# Antibody contacts on an archaeal thioredoxin family protein

The target, a thioredoxin family protein from Archaea: MKLKVFVMDGCPNCPEAKRIAKEVAEELGLSYVEVDIGKPDGQIEGLMLQIASTPSIALEDEVLVRGRVLPKEELMREVLRRLEHRNDD

The starting antibody Fv: VH: EVQLVQSGAEVKKPGASVKVSCKASGYTKTIGLIHWVRQAPGQGLEWIGGIVPTVRVAKYRQKFQGRVTMTADTSTSTVYMELSSLRSEDTAVYYCARPVYRIEEDGVSRNTYVWGQGTLVTVSS VL: DVQVTQSPSSLSASVGDRVTITCRSSQSLTDSDGNKYLSWYLHKPGKAPQLLIYEGSNRASGVPDRFSGSGSGTDFTLTISSLQPEDFATYYCMQNPSLDWTFGQGTKVEIK

Co-folded model of the target and the binder:
Amino acid sequence: MKLKVFVMDGCPNCPEAKRIAKEVAEELGLSYVEVDIGKPDGQIEGLMLQIASTPSIALEDEVLVRGRVLPKEELMREVLRRLEHRNDD
Amino acid sequence: EVQLVQSGAEVKKPGASVKVSCKASGYTKTIGLIHWVRQAPGQGLEWIGGIVPTVRVAKYRQKFQGRVTMTADTSTSTVYMELSSLRSEDTAVYYCARPVYRIEEDGVSRNTYVWGQGTLVTVSS
Amino acid sequence: DVQVTQSPSSLSASVGDRVTITCRSSQSLTDSDGNKYLSWYLHKPGKAPQLLIYEGSNRASGVPDRFSGSGSGTDFTLTISSLQPEDFATYYCMQNPSLDWTFGQGTKVEIK
């Protein structure tokens, strides 16, 4: 399962978002993926999830955070909430 | 490398409680997700539940709801599993396990689990 | 609740035999991105469970090439191509499409 961080060059809040997302992924045993929406492959994925701002965070194809940094505990709770309800889809 | 060291074997009477510890060594940051699994003699592996210490969230298999409590002491990198109202059927080896996060050279993270050595809990009258 | 059934429950085999164990789930363990939420474990009395295969088909670090996993959806297979003396153990599939873990009932592989 992938925790994705959408970033681009010159994004002042992206370093902190990456650090937080990496820590959450490590503590929950998730795959950590950075998606650079300034590069061709990242542009495609960003458009598919309608990412208009950075940093943004998604669990697989579900966007959790758009254009801001969540504190680690908040991001962790959002991820856990989706994982708990995953069987309902 | 992270290793999980569990507390020693315990012998209990029916109706008592047992508290098993699982300490992460070589770990310099917060404890991550810890799962607890047991195996009774002649039985298969059974998931009991798990705890995420950072947010103090625990989830238990419904069979254990009301009898199990999982807690963590982040200052000692230790997680505890307490099982109350013990019965002879609770005689088992109890294991803790946690994810090990690893980024490979290709940028792909690979997750696996590290397991504690197991703790034998014997419930006898 | 998700149910998982292993087959067979036990088998007798000789060193060098090819062994196949199947795991069937009541729900699909493959998501729309192709992620597979099924693992295979080996367990011997007095030792911790050992991860063999994760995400359906990936060998864990240090696991010999004779172990392979395959399958998708609800049906998964563990294959041991040439059974070795250390492979006599109980094997479990485990599914985790959420944070909950569900083990199969186990397959005991015994020496003939």

Binder residues are marked HC (heavy chain) or LC (light chain), and unmarked residues belong to the target. Numbering is sequential along each chain. All structures and outcomes came from computational prediction rather than measurement, so real binding may differ.

The heavy chain lay across two helices, one bearing Glu27 and Leu28, the other Met76 and Leu80, and reached the strand at Tyr32. The light chain faced Met1, Glu60 and Arg86. Each mutant was compared with the parent, meaning the best design at that point.

## Loops facing Asn87, Glu27 and Ser31

Changing LC Asp100 to Gln had the predicted consequence of preserving binding. The aspartate, in CDR-L3, had no consistent partner, and the longer, neutral glutamine only grazed Asn87. Neither seemed to contribute much in this setting, and the parent was kept.

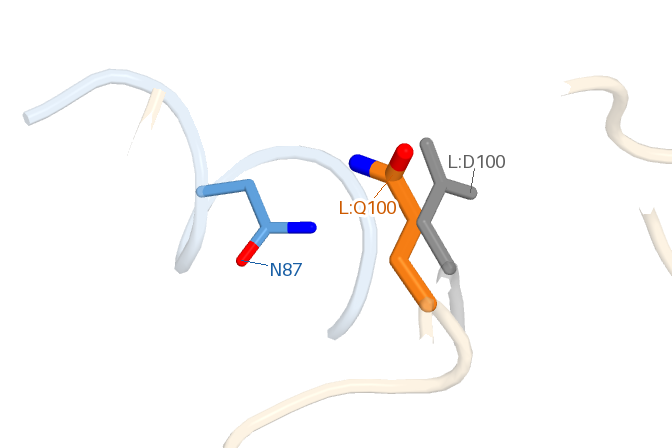
LC Asp100 to Gln near Asn87, with the old side chain gray, the new one orange and the target's residues blue. Dashes in these pictures mark polar contacts in a single prediction; the discussion ignores those that don't recur across predictions.

I'd call HC Gly32 to His a heavy loser for predicted binding. The CDR-H1 glycine lay just within reach of Glu27, whereas the mutant could not be placed reliably on the target. A bulky ring may not have fitted beside the backbone hydrogen bond between HC Leu33 and Glu27. Glycine stayed.

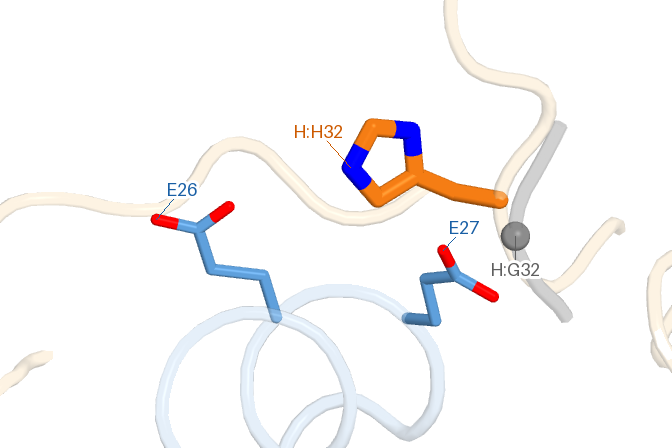
HC Gly32 to His, beside target Glu26 and Glu27.

With LC Ser98 changed to Gly, the parent was outperformed as a predicted binder. Serine had only brushed Leu83 and Asn87, while glycine hydrogen-bonded to Asn87 through its backbone. LC Asp100 also settled against Asn87 and HC Thr30 against Glu27, although HC Asn111 lost its packing with Gly29. Removing the side chain probably let CDR-L3 fit the end of the helix more closely. The mutation was carried forward.

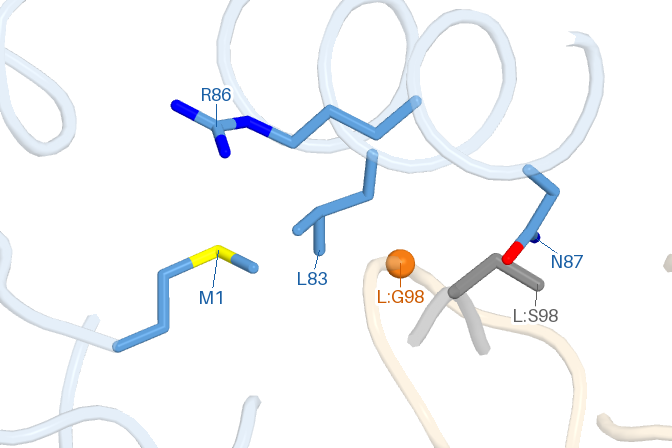
LC Ser98 to Gly, with target Leu83, Arg86 and Asn87.

The computed consequence of HC Ser109 to Asp was stronger binding, and this mutant became the parent. Old and new residues alike made only marginal contact with Ser31 from CDR-H3, so the contacts did not explain the gain.

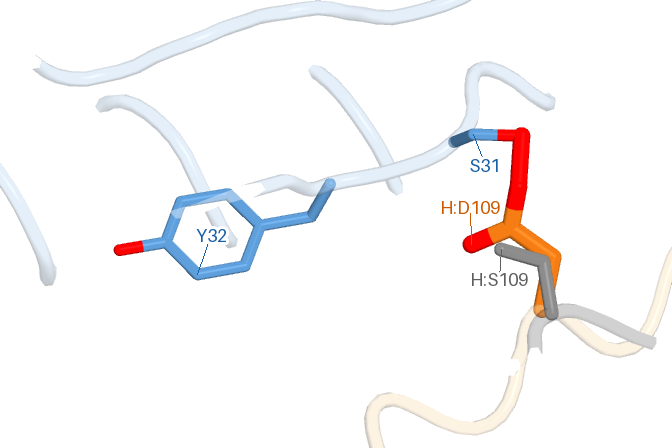
HC Ser109 to Asp, near target Ser31 and Tyr32.

I'd rate LC Gly98 to Asp with LC Leu99 to Val a big loser for modelled binding. In the parent, the glycine backbone bonded to Asn87 and the leucine rested on Leu80 and Leu83. The mutant gave no dependable bound arrangement and was dropped. Crowding by aspartate or the shorter hydrophobic reach of valine could have been responsible.

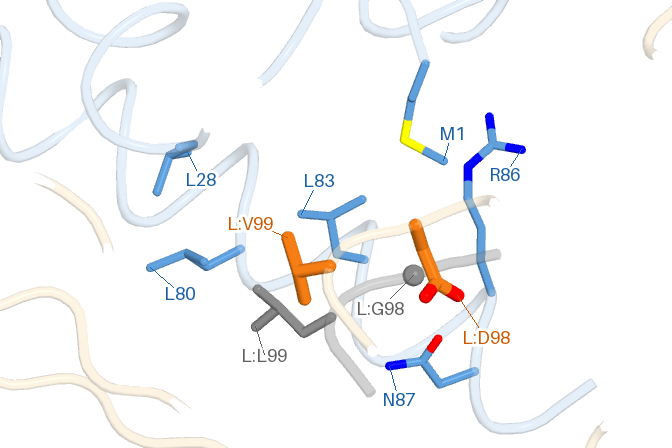
LC Gly98 to Asp and LC Leu99 to Val, with target Leu80, Leu83 and Asn87.

When LC Gly98 went to Ala alone, the parent remained by far the better predicted binder. The backbone bond to Asn87 gave way to glancing contacts with Leu83 and Asn87, and LC Asp100 no longer packed against Asn87. Together with the serine result, this suggested that even a methyl group obstructed the loop shape or close approach that glycine allowed.

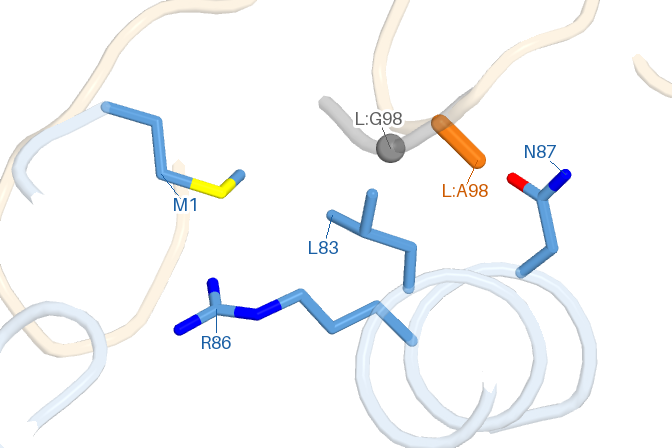
LC Gly98 to Ala, with target Leu83, Arg86 and Asn87.

## The strand and the charged patch

Combining HC Val55 to Thr with HC Tyr101 to Ile greatly weakened predicted binding. The CDR-H2 valine had nestled among Glu73, Met76 and Arg77, with a backbone bond to Arg77. The CDR-H3 tyrosine had covered Ala25, Glu26 and Leu30 through Tyr32, hydrogen-bonding to the backbone of Leu30 and Tyr32. No convincing complex emerged for the mutant, which was discarded without either mutation being singled out.

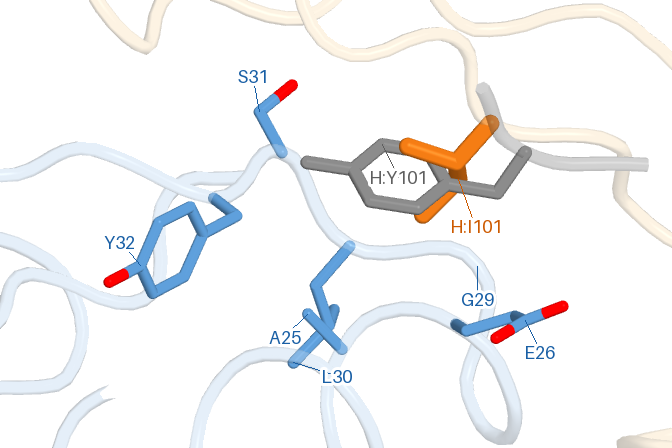
HC Tyr101 to Ile, with target Glu26, Leu30, Ser31 and Tyr32.

I'd call LC Asn35 to Arg a loser for expected binding. In CDR-L1, a hydrogen bond to Glu60 became a salt bridge with the same residue. The charge pair may not have repaid the cost of ordering and desolvating a long side chain. Asparagine was retained.

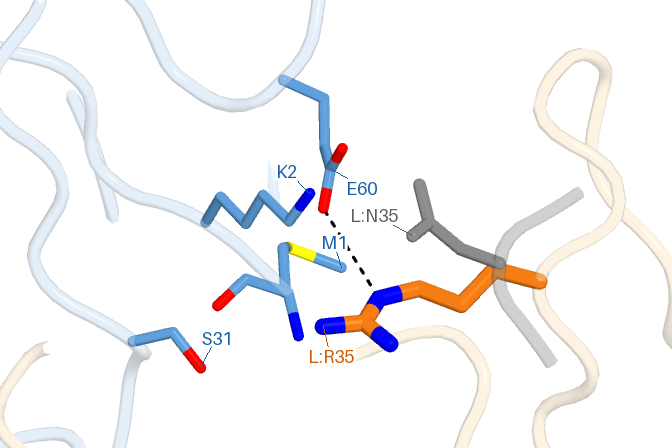
LC Asn35 to Arg, with target Met1, Lys2, Ser31 and Glu60.

After HC Asp109 to Thr and LC Pro97 to Glu, the parent was still much the better binder in the prediction. Threonine exchanged a faint contact with Ser31 for packing against Tyr32. Glutamate replaced proline's backbone bond to Arg86 with a salt bridge, and its backbone bonded to Asn87. HC Asn111 and LC Leu99 gained contacts too, but hydrogen bonds were lost from LC Tyr37 to Arg86 and from LC Gly98 and LC Asp100 to Asn87. Disrupting that network plausibly outweighed the gains, and the pair was set aside.

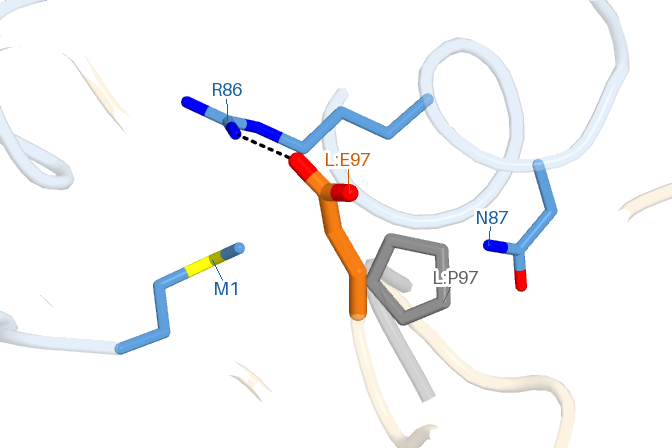
LC Pro97 to Glu, with target Met1, Arg86 and Asn87.

The predicted consequence of HC Leu33 to Val was weaker binding, so leucine stayed. Both residues made the backbone bond with Glu27 and lay against Leu28. The contacts left the loss unexplained, though the shorter, beta-branched valine may have fitted less snugly.

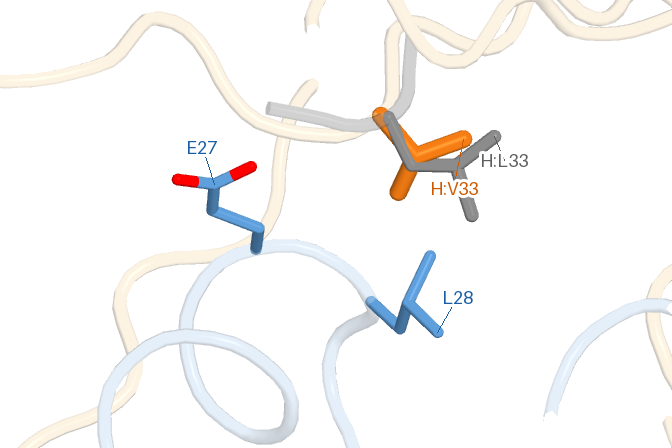
HC Leu33 to Val, beside target Glu27 and Leu28.

I'd count LC Asp33 to Ser with LC Pro97 to Leu a winner for predicted binding. Serine removed a negative charge near Glu60 and hydrogen-bonded to Asp61. Leucine kept the backbone bond to Arg86 and added packing against that residue. Reduced repulsion and better packing could each have helped, but their shares were not separated. Both mutations entered the parent.

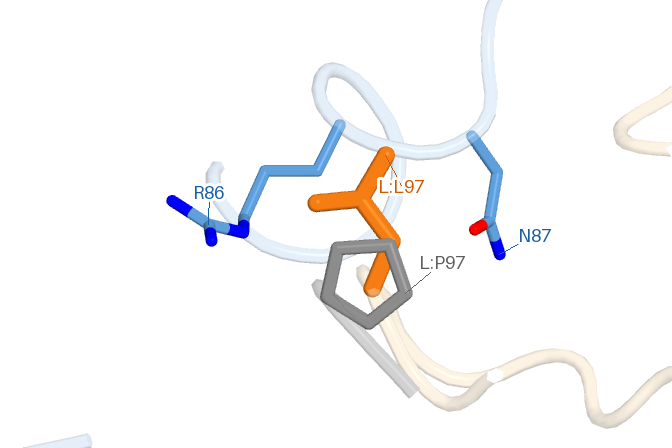
LC Pro97 to Leu, with target Arg86 and Asn87.

## Heavy-chain loops over the helices

With HC Tyr101 changed to Val, the parent was matched in computed binding and stayed in place. Valine kept contact with Glu26 and touched Gly29, giving up tyrosine's packing along Leu30 through Tyr32 and its bond to the Tyr32 backbone. Those extensive contacts were apparently dispensable. This cast some suspicion on HC Val55 to Thr in the earlier pair, although isoleucine need not behave like valine.

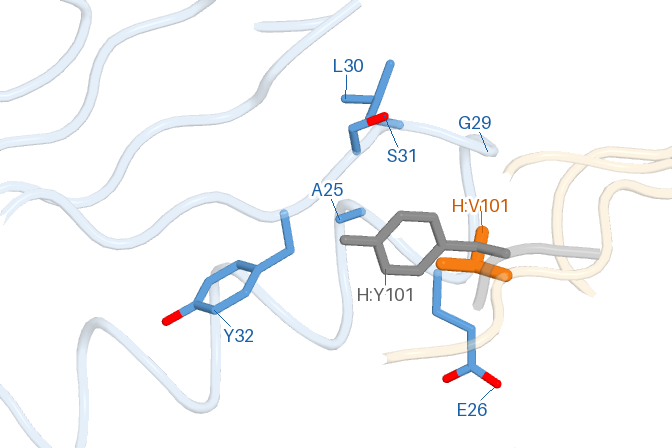
HC Tyr101 to Val, with target Glu26, Gly29 and Tyr32.

Pairing HC Val52 to Leu with HC Val55 to Gln sharply weakened modelled binding. Leucine kept the contacts with Leu28, Met76 and Leu80 and also reached Glu27. Glutamine hydrogen-bonded to Glu73 and still met Met76, but let go of Arg77. Also lost were the HC Thr30 bond to Glu27, HC Thr54 packing with Met76 and the LC Asp31 salt bridge to Arg86. The larger side chains may have shifted the whole Fv, and both valines were kept.

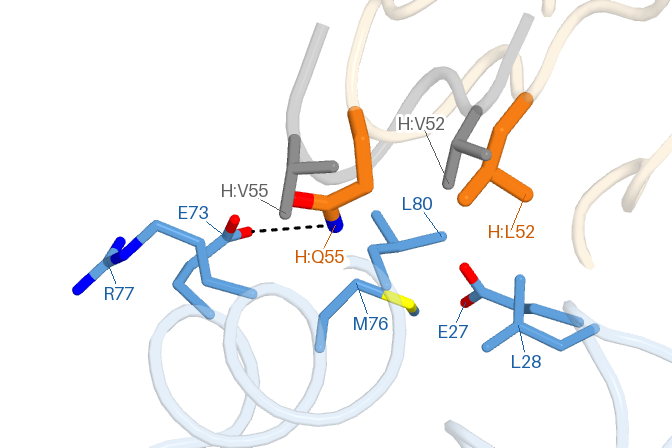
HC Val52 to Leu and HC Val55 to Gln, with target Leu28, Glu73, Met76, Arg77 and Leu80.

I'd judge HC Thr54 to Gln a loser by a wide margin for predicted binding. Glutamine still lay against Met76 but lacked threonine's hydrogen bond to Glu27. Farther away, LC Tyr37 gained a bond to Glu60 while LC Asp31 lost its salt bridge with Arg86. Threonine, whose short side chain seemed to suit both a polar and a nonpolar neighbour, remained.

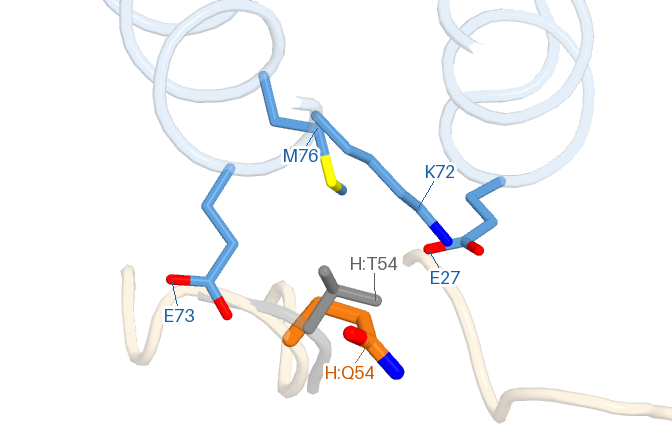
HC Thr54 to Gln, with target Glu27, Lys72, Glu73 and Met76.

When HC Arg98 went to Lys, the mutant roughly equalled the parent as a predicted binder. Arginine, at the base of CDR-H3, only skimmed Glu26, and lysine had no lasting target contact. The HC Thr30 bond to Glu27 and HC Tyr101 packing with Glu26 disappeared at little apparent cost. The mutation was not adopted.

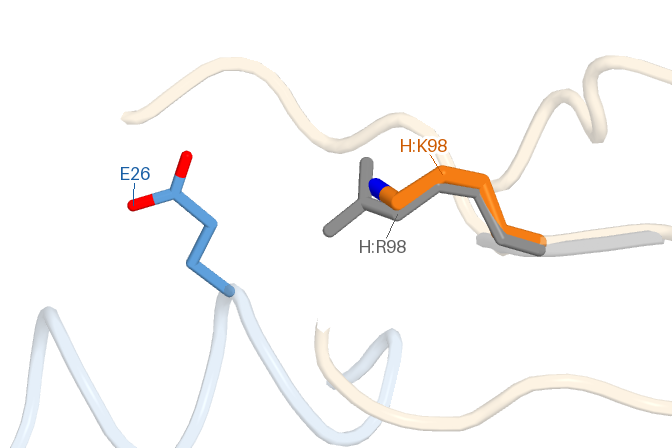
HC Arg98 to Lys, near target Glu26.

## The whole interface

The best design overall: VH: EVQLVQSGAEVKKPGASVKVSCKASGYTKTIGLIHWVRQAPGQGLEWIGGIVPTVRVAKYRQKFQGRVTMTADTSTSTVYMELSSLRSEDTAVYYCARPVYRIEEDGVDRNTYVWGQGTLVTVSS VL: DVQVTQSPSSLSASVGDRVTITCRSSQSLTDSSGNKYLSWYLHKPGKAPQLLIYEGSNRASGVPDRFSGSGSGTDFTLTISSLQPEDFATYYCMQNLGLDWTFGQGTKVEIK

It carried HC Ser109 to Asp, LC Asp33 to Ser, LC Pro97 to Leu and LC Ser98 to Gly. Its predicted binding was far better than that of the start, with moderate confidence in the modelled interface.

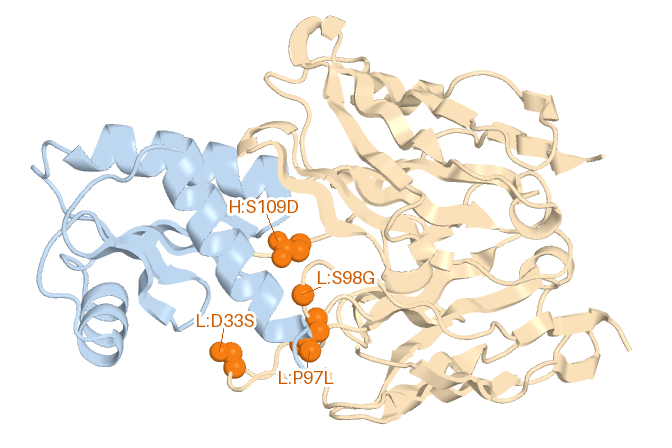
The final complex, with the target pale blue, the binder pale orange and side chains that differ from the start as orange spheres.

On the heavy chain, the predictions favored Gly32 and Leu33 beside target Glu27, and Thr54 bridging target Glu27 and Met76. They preferred compact, nonpolar HC Val52 and HC Val55 over the helices, though neither was tested alone. HC Asp109 beat serine for unclear reasons, and HC position 101 accepted tyrosine or valine.

On the light chain, they favored a bare backbone at LC Gly98 for bonding to Asn87, and neutral LC Asn35 facing Glu60. They also favored the pair of small, polar LC Ser33 by the acidic loop and hydrophobic LC Leu97 against Arg86. They argued against adding side chains at either glycine, enlarging the CDR-H2 contact residues, or trading established hydrogen bonds for a new salt bridge.